# Mutating a minibinder against an FkbM methyltransferase domain protein

A phenylalanine on one of the target's helices marks this site, with a tyrosine, a proline and several arginines nearby. The target is a methyltransferase FkbM domain-containing protein from Alphaproteobacteria, and the binder was a 74-residue miniprotein. All structures and binding outcomes here were predicted computationally, not measured in an experiment.

Target sequence: MLAGNQITARFKDALRPWASALPQFSGLPSWSRTMGVLKHHGFSPVTVFDIGVGYGTFPLYRAFPDAFYHLIDPAHESLAHMQRLARRLRCQVHPVALGDHEGTAMLEVRADIQESTLLEEVGPRRVRRHDRVPLRRFDMLFGPIMRPSLCKIDVQGAEQMVLAGMTGRLGEIDALIIETSTIATVQGGAEIGAIVRFLAEHGFALTDIVGLRRRPLDGATAQLDLLFVPNKAPPRSDRRWAANA

Starting binder: MKKVRNIIRVKKESGEIVELYNELVDVNADEDKLIDELVDKITAAAKEHGVNVDNEIGYFVAKVLDILEEERKK

A model of the two together, with the target as the first chain:
Amino acid sequence: MLAGNQITARFKDALRPWASALPQFSGLPSWSRTMGVLKHHGFSPVTVFDIGVGYGTFPLYRAFPDAFYHLIDPAHESLAHMQRLARRLRCQVHPVALGDHEGTAMLEVRADIQESTLLEEVGPRRVRRHDRVPLRRFDMLFGPIMRPSLCKIDVQGAEQMVLAGMTGRLGEIDALIIETSTIATVQGGAEIGAIVRFLAEHGFALTDIVGLRRRPLDGATAQLDLLFVPNKAPPRSDRRWAANA
Amino acid sequence: MKKVRNIIRVKKESGEIVELYNELVDVNADEDKLIDELVDKITAAAKEHGVNVDNEIGYFVAKVLDILEEERKK
């Protein structure tokens, strides 16, 4: 089942005679595993930015239910979901897009018909339109941040524009989860290499894979949700492979 | 009272269909309790079946709530 001496040492650290069933690295990345790592190091954000809320980032809300949330999404459909979340979370709702300048932007709104295998009760329906939405810079919209802070960015390709609008504020972010693409598209400005490089230049290290998505075309891993933390953050200060207790 | 059966199934890359949720739900159920139940049961079922639906949980919650709202209007 488990391969190599490194795996055997891990079971020994678990202090259970039959703990060979403890999966160390097996299975897919998950939000719960990443949140567990952060919590293990005492991370408990007081402020969370959910940029690109969509239907709701429930693994995040489950992990940190008591944080103050900034829910940010320009889509009209998302506004109803954010208002519903506002009855459950300490939060402020921002029906705006974040980007690299102040103004307006054109939002392409789509129903995700390609998720039909996830819809047993209602047949898929695709709706496509363009909406004019407010465009704000992160650094113009938000004042000083109560820390520790966590920022999640999932805006379907515009992640680098969001980062450009918050570059001077990155020192106030203690954990960053961001969607990246491995396979570029015509609209795909969120290339993983560029994101990793940009964040490294600003003192953030890639620290975990939070999730992945395989594209239906051929099964390639086309998207990765990545955790970045400051270079000296607690998850990175302990370099041991396994505990010795 | 009026109840609606809500069923959530997902198709794995293998073609296997797994069921994440199948409950009769009161159309007037407490929304907060229902959301907690949905998130908990879907997360547990996904883990049991070796699938990751972290990015889809919000969609599932929204669809169930929309279905119940539509049924309340009838």

Each variant was built from and compared with the best design so far, called the reference. Mutations always refer to the binder.

## 1. A46S/E56M

Neither Ala46 in the binder's first helix nor Glu56 in its second had a steady target contact. Predicted affinity was essentially unchanged, so the starting design remained the reference. The pose shifted and binder Ile57 gained packing on target Pro59, but Ser46 stayed out of contact and Met56 only grazed target Gln114.

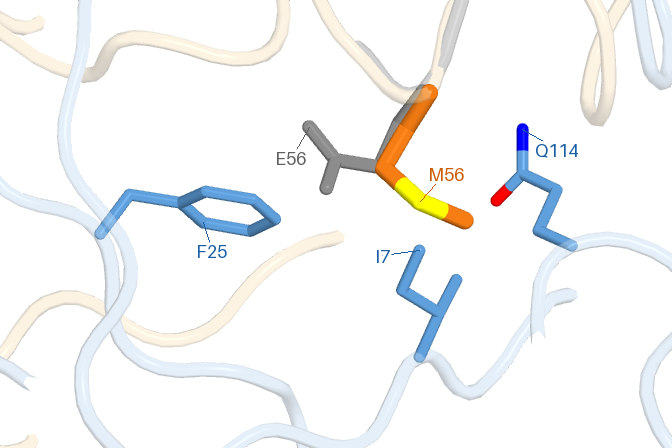
E56M near target Ile7, Phe25 and Gln114, with the old side chain gray, the new one orange and target residues blue. Here and below, any dashes link polar atoms that lie close in one sampled model; only those that persist from model to model count as bonds in the text.

## 2. E56Q

This mutation removed the charge of the same non-contacting glutamate while keeping its size. The calculation had no real preference, and the reference stood. Gln56 packed on target Phe11 in a shifted pose, a contact that apparently added little.

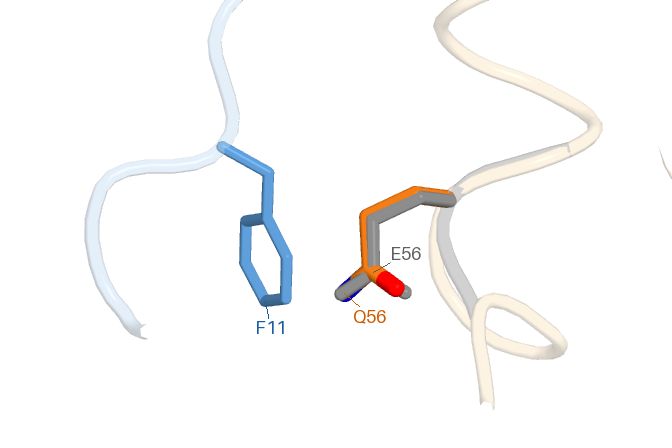
E56Q beside target Phe11, with the old binder laid onto the new pose.

## 3. G58V

Binder Gly58, in the second helix, lay just within reach of target Tyr55, Gly56 and Phe58. Valine was strongly disfavored by the calculation and was dropped. No reliable binding pose emerged. The helix probably passes so close to the target here that a branched side chain has no room.

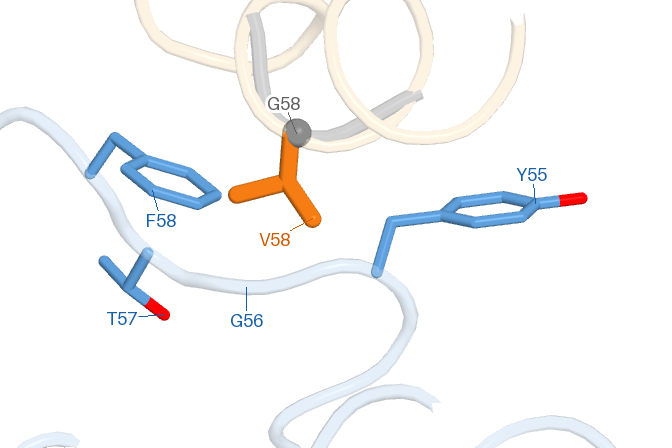
G58V laid onto the earlier pose, with target Tyr55, Gly56, Thr57 and Phe58.

## 4. I35T

Ile35, in the binder's first helix, packed against target Phe58 and Arg88. With threonine, predicted affinity increased, and this variant became the reference. Thr35 kept the same partners, but the binder adopted a different pose. A smaller, more polar side chain may have let it settle better between the ring and the arginine, though the contacts alone do not explain the gain.

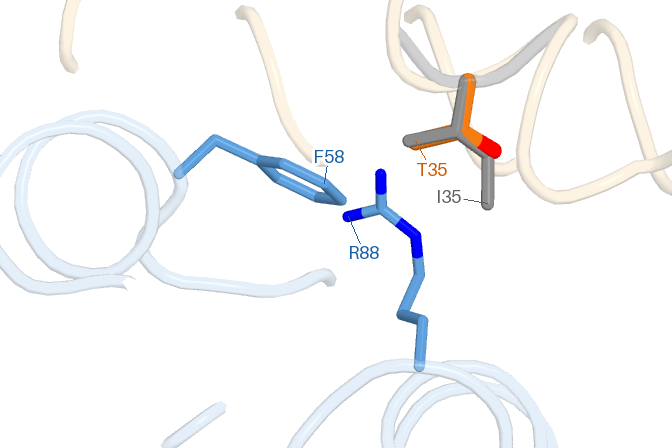
I35T with target Phe58 and Arg88, the old binder laid onto the new pose.

## 5. D66F

In the new reference, Asp66 on the binder's second helix formed a salt bridge with target Arg84. Phenylalanine decreased predicted affinity, so aspartate stayed.

Phe66 found no steady partner. As the pose shifted, binder Glu69 also lost its salt bridge to Arg84, binder Ala62 left target His81, and binder Asp32 switched from target Arg88 to Arg87. The likely cost was giving up charge pairing around Arg84 without gaining aromatic packing.

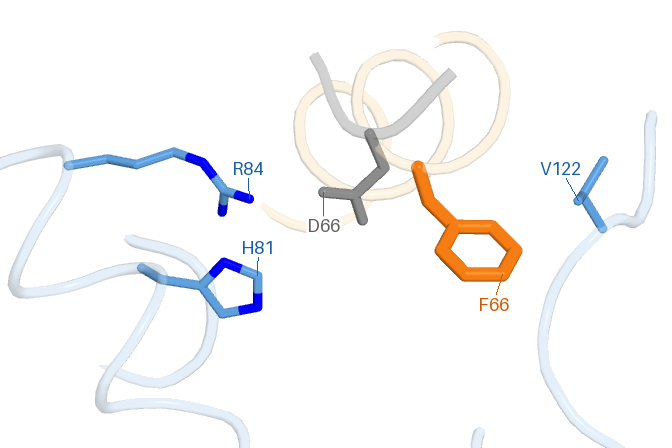
D66F near target His81, Arg84 and Val122.

## 6. N6Q/V39L

Asn6, on the binder's first strand, had no steady target contact, while Val39 in the first helix packed on target Phe58 and Arg62. The calculation favored the pair, and both were carried forward.

Gln6 still made no steady contact. Leu39 kept valine's partners and added a backbone hydrogen bond to Arg62, while a shift in pose took binder Ala62 off target His81. Leucine's longer reach plausibly filled the space better, but the mutations were not tested separately.

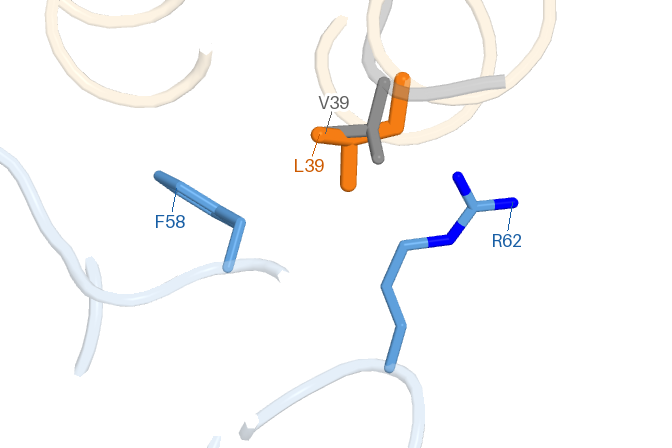
V39L against target Phe58 and Arg62.

## 7. N52I/D54Q

Binder Asn52, in a loop, brushed target Pro29 and Ser30. Asp54, early in the second helix, hydrogen-bonded to the backbone of target Trp31 and packed on Trp31 and Pro59. Predicted affinity fell sharply, and neither mutation was kept.

Ile52 only skimmed target Leu28. Gln54 retained the Trp31 contacts and added a hydrogen bond to the target's Val210 backbone, but left Pro59. In the shifted pose, binder Ala62 regained target His81, while binder Leu39 and Thr43 lost their hydrogen bonds to target Arg62. Short polar residues may seat this end of the helix better, though either mutation could have caused the loss.

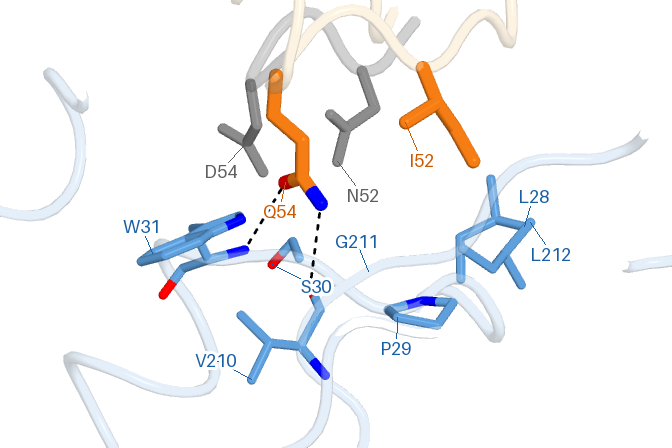
N52I/D54Q near target Leu28 through Trp31 and Val210 through Leu212.

## 8. R9S/K63E

Arg9 on the binder's first strand had no steady target contact, and Lys63 on the second helix formed a salt bridge with target Glu115. Predicted affinity stayed about level, leaving the reference in place. The pose shifted, and neither new residue engaged the target steadily. The Glu115 salt bridge therefore looked dispensable, unless R9S masked its loss.

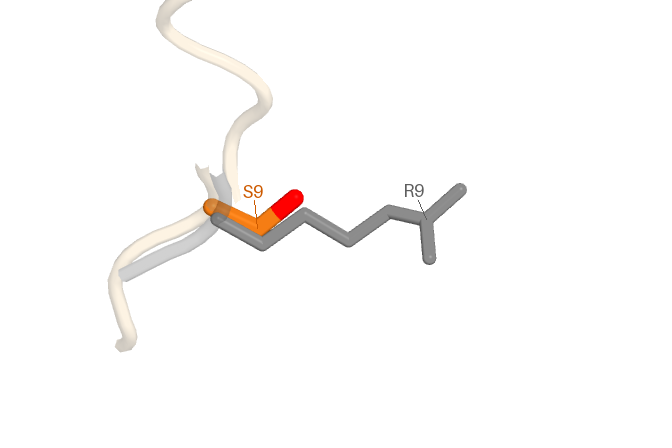
R9S, with no target residue close enough to be drawn.

## 9. T35E/N55E

Binder Thr35 packed on target Phe58 and Arg88, and binder Asn55, in the second helix, hydrogen-bonded to and packed on target Arg213. The double glutamate variant was heavily disfavored by the calculation and was discarded.

The pose shifted, and both glutamates made salt bridges: Glu35, which kept its packing, with Arg88, and Glu55 with Arg213. However, Glu55 also came close to target Asp154 and Asp225. Repulsion from those acids may have outweighed the new pairings, although a cost from placing Glu35 against Phe58 cannot be excluded.

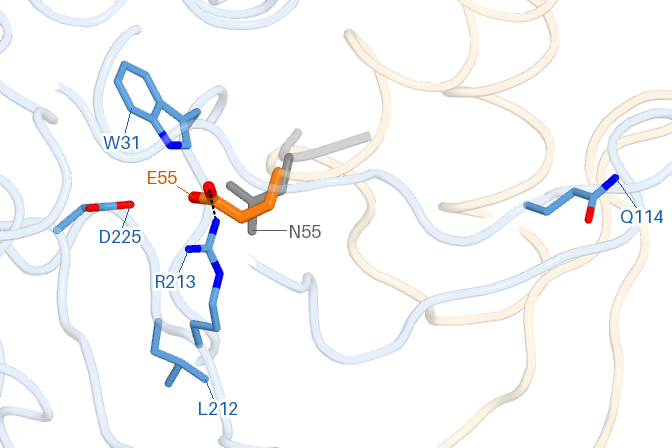
N55E among target Trp31, Gln114, Leu212, Arg213 and Asp225.

## 10. D32Y/K63L

Asp32, in the binder's first helix, was only marginally in contact with target Arg87 and Arg88 in this reference, and binder Lys63 paired with target Glu115. A large decrease in predicted affinity followed, so the reference was retained.

The binder took a different pose, with Tyr32 packed on Arg88 and Leu63 out of steady contact. Since variant 8 had tolerated losing Lys63, suspicion falls more on removing an acid near the arginines, though leucine may have carried its own penalty.

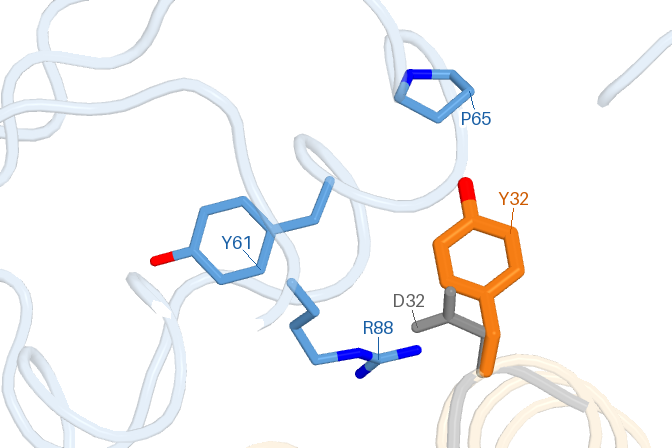
D32Y near target Tyr61, Pro65 and Arg88, with the old binder laid onto the new pose.

## 11. D40E/T43K

Both original residues, on the binder's first helix, engaged target Arg62: Asp40 through a salt bridge and Thr43 through a hydrogen bond. The calculation strongly disfavored the replacements, and they were set aside.

Glu40 made no steady contact despite keeping the charge, and Lys43 merely grazed target Ser32 and Arg62. Binder Leu39 lost its backbone hydrogen bond to Arg62 as well. The longer acid may have been poorly positioned, and lysine may have been repelled by the arginine.

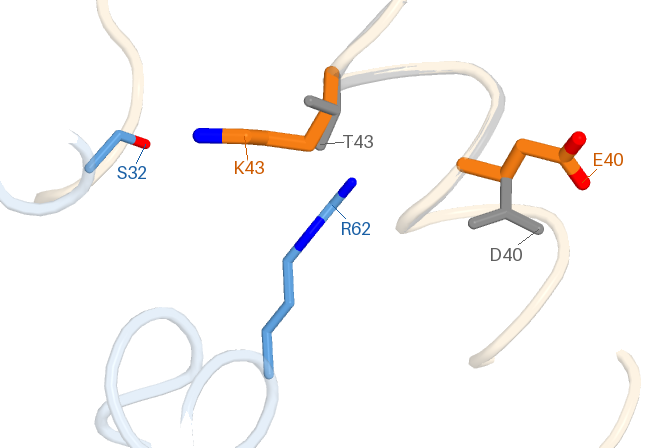
D40E/T43K near target Ser32 and Arg62, with the old binder laid onto the new pose.

## 12. I57L/I67S

In the binder's second helix, Ile57 packed on target Pro59, while Ile67 had no steady target contact. Predicted affinity rose, making this variant the reference.

Leu57 reached target Phe58 as well as Pro59, and Ser67 packed on target Asn5. Leucine's shape may fit the neighboring rings better, and serine may suit the polar asparagine, but their contributions could not be separated. Binder Leu39 lost its backbone hydrogen bond to target Arg62, so that bond was evidently not essential.

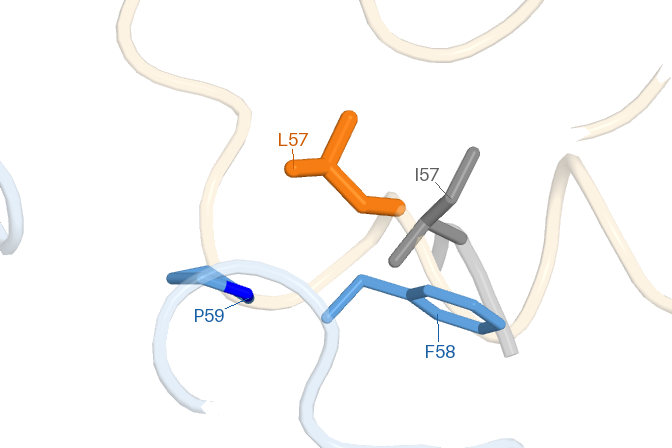
I57L against target Phe58 and Pro59.

## 13. R5S/L65D

Arg5 on the binder's first strand made a backbone-to-backbone hydrogen bond with target Asn5, and Leu65 in the second helix packed on target Arg84. Predicted affinity dropped steeply, and the variant was not kept.

The prediction gave no dependable pose. Serine can in principle make the same backbone bond, which points toward L65D as the likelier cause. Aspartate would complement Arg84's charge, but it lacks leucine's nonpolar surface and is less comfortable within a helix.

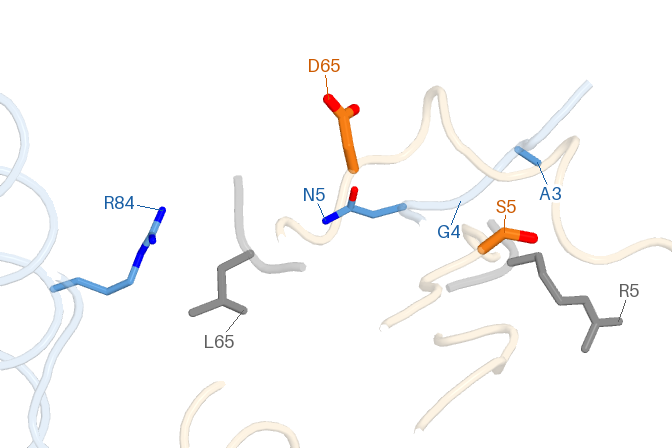
R5S/L65D laid onto the earlier pose, with target Ala3, Gly4, Asn5 and Arg84.

## 14. L39V/G50T

Binder Leu39, here returned to valine, packed on target Phe58 and Arg62, and Gly50 in a binder loop lightly touched target Leu15. The calculation disfavored this combination, so the reference held.

Val39 kept both partners, Thr50 had no steady contact, and binder Lys11 lost its backbone hydrogen bond with target Phe11. Together with variant 6, this suggested a preference for leucine at 39, although replacing a flexible loop glycine could also explain the decrease.

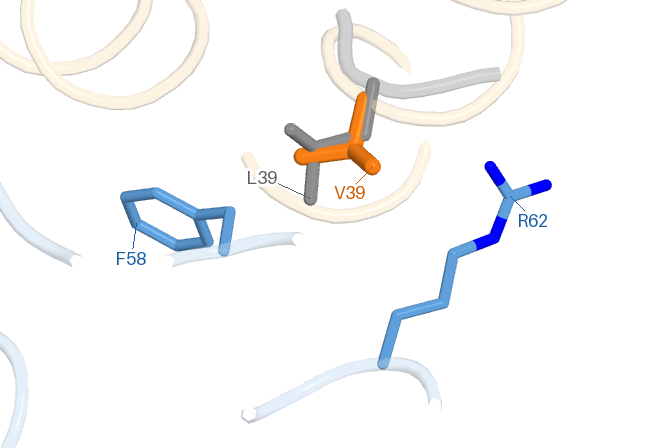
L39V against target Phe58 and Arg62.

## 15. L65D/S67E

On the binder's second helix, Leu65 rested on target Arg84 and Ser67 on target Asn5. With acids at both positions, predicted affinity decreased greatly, and the reference was unchanged. No trustworthy pose was found. Both variants containing L65D behaved this way, which strengthened the case against Asp65, though it was never tested alone.

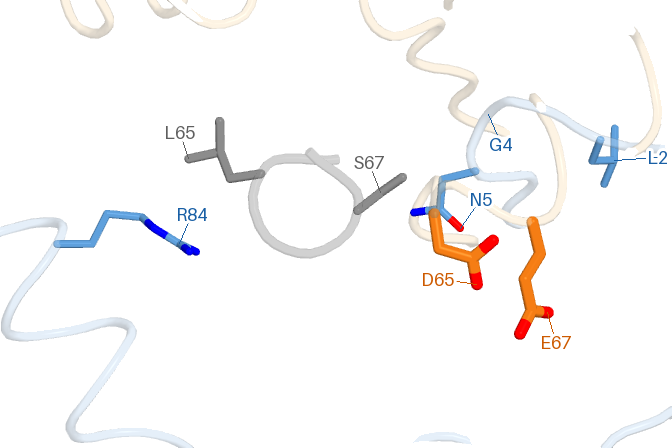
L65D/S67E laid onto the earlier pose, with target Leu2, Gly4, Asn5 and Arg84.

## What the predictions favor at this site

The best design was variant 12, carrying N6Q/I35T/V39L/I57L/I67S. Its predicted affinity was far higher than the starting binder's, and its interface was modelled with confidence.

Final binder: MKKVRQIIRVKKESGEIVELYNELVDVNADEDKLTDELLDKITAAAKEHGVNVDNELGYFVAKVLDSLEEERKK

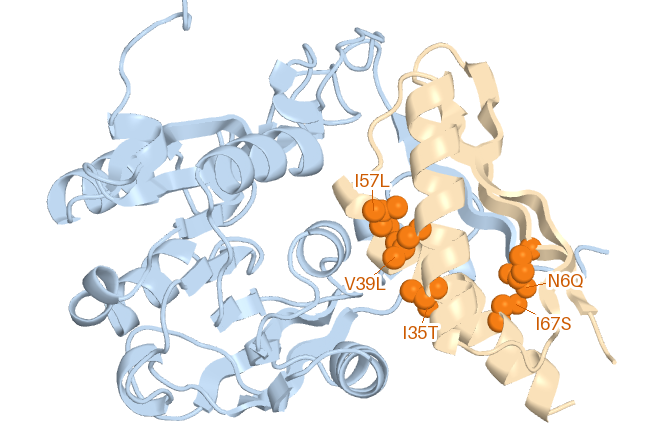
The final complex, with the target pale blue, the binder pale orange and side chains that differ from the start as orange spheres.

The predictions favor compact packing around target Phe58, supplied by binder Thr35, Leu39, Leu57 and Val61, with glycine retained at binder position 58. Binder Tyr59 and Ala62 cover target Tyr55. Alongside, binder residues 5, 7, 9, 11 and 13 pair through their backbones with the target strand running from Asn5 to Phe11, an arrangement absent from the starting model.

The target's arginines call for well-placed acids. In the final model, binder Glu31 pairs with Arg84 and Arg87, Asp32 and Asp36 with Arg88, and Asp66 and Glu69 with Arg84, while Asp40 and Thr43 hold Arg62. Short polar side chains suit binder positions 52, 54 and 55, near target Pro29, Trp31 and Arg213.

The clearest things to avoid are added bulk at binder position 58 and trading Asp66 for an aromatic ring. Paired mutations also argue against tyrosine at 32, longer or positive residues at 40 and 43, and indiscriminate addition of acids. Position 55 lies near the target's own aspartates, and position 65 appears to need a nonpolar side chain even though it faces an arginine.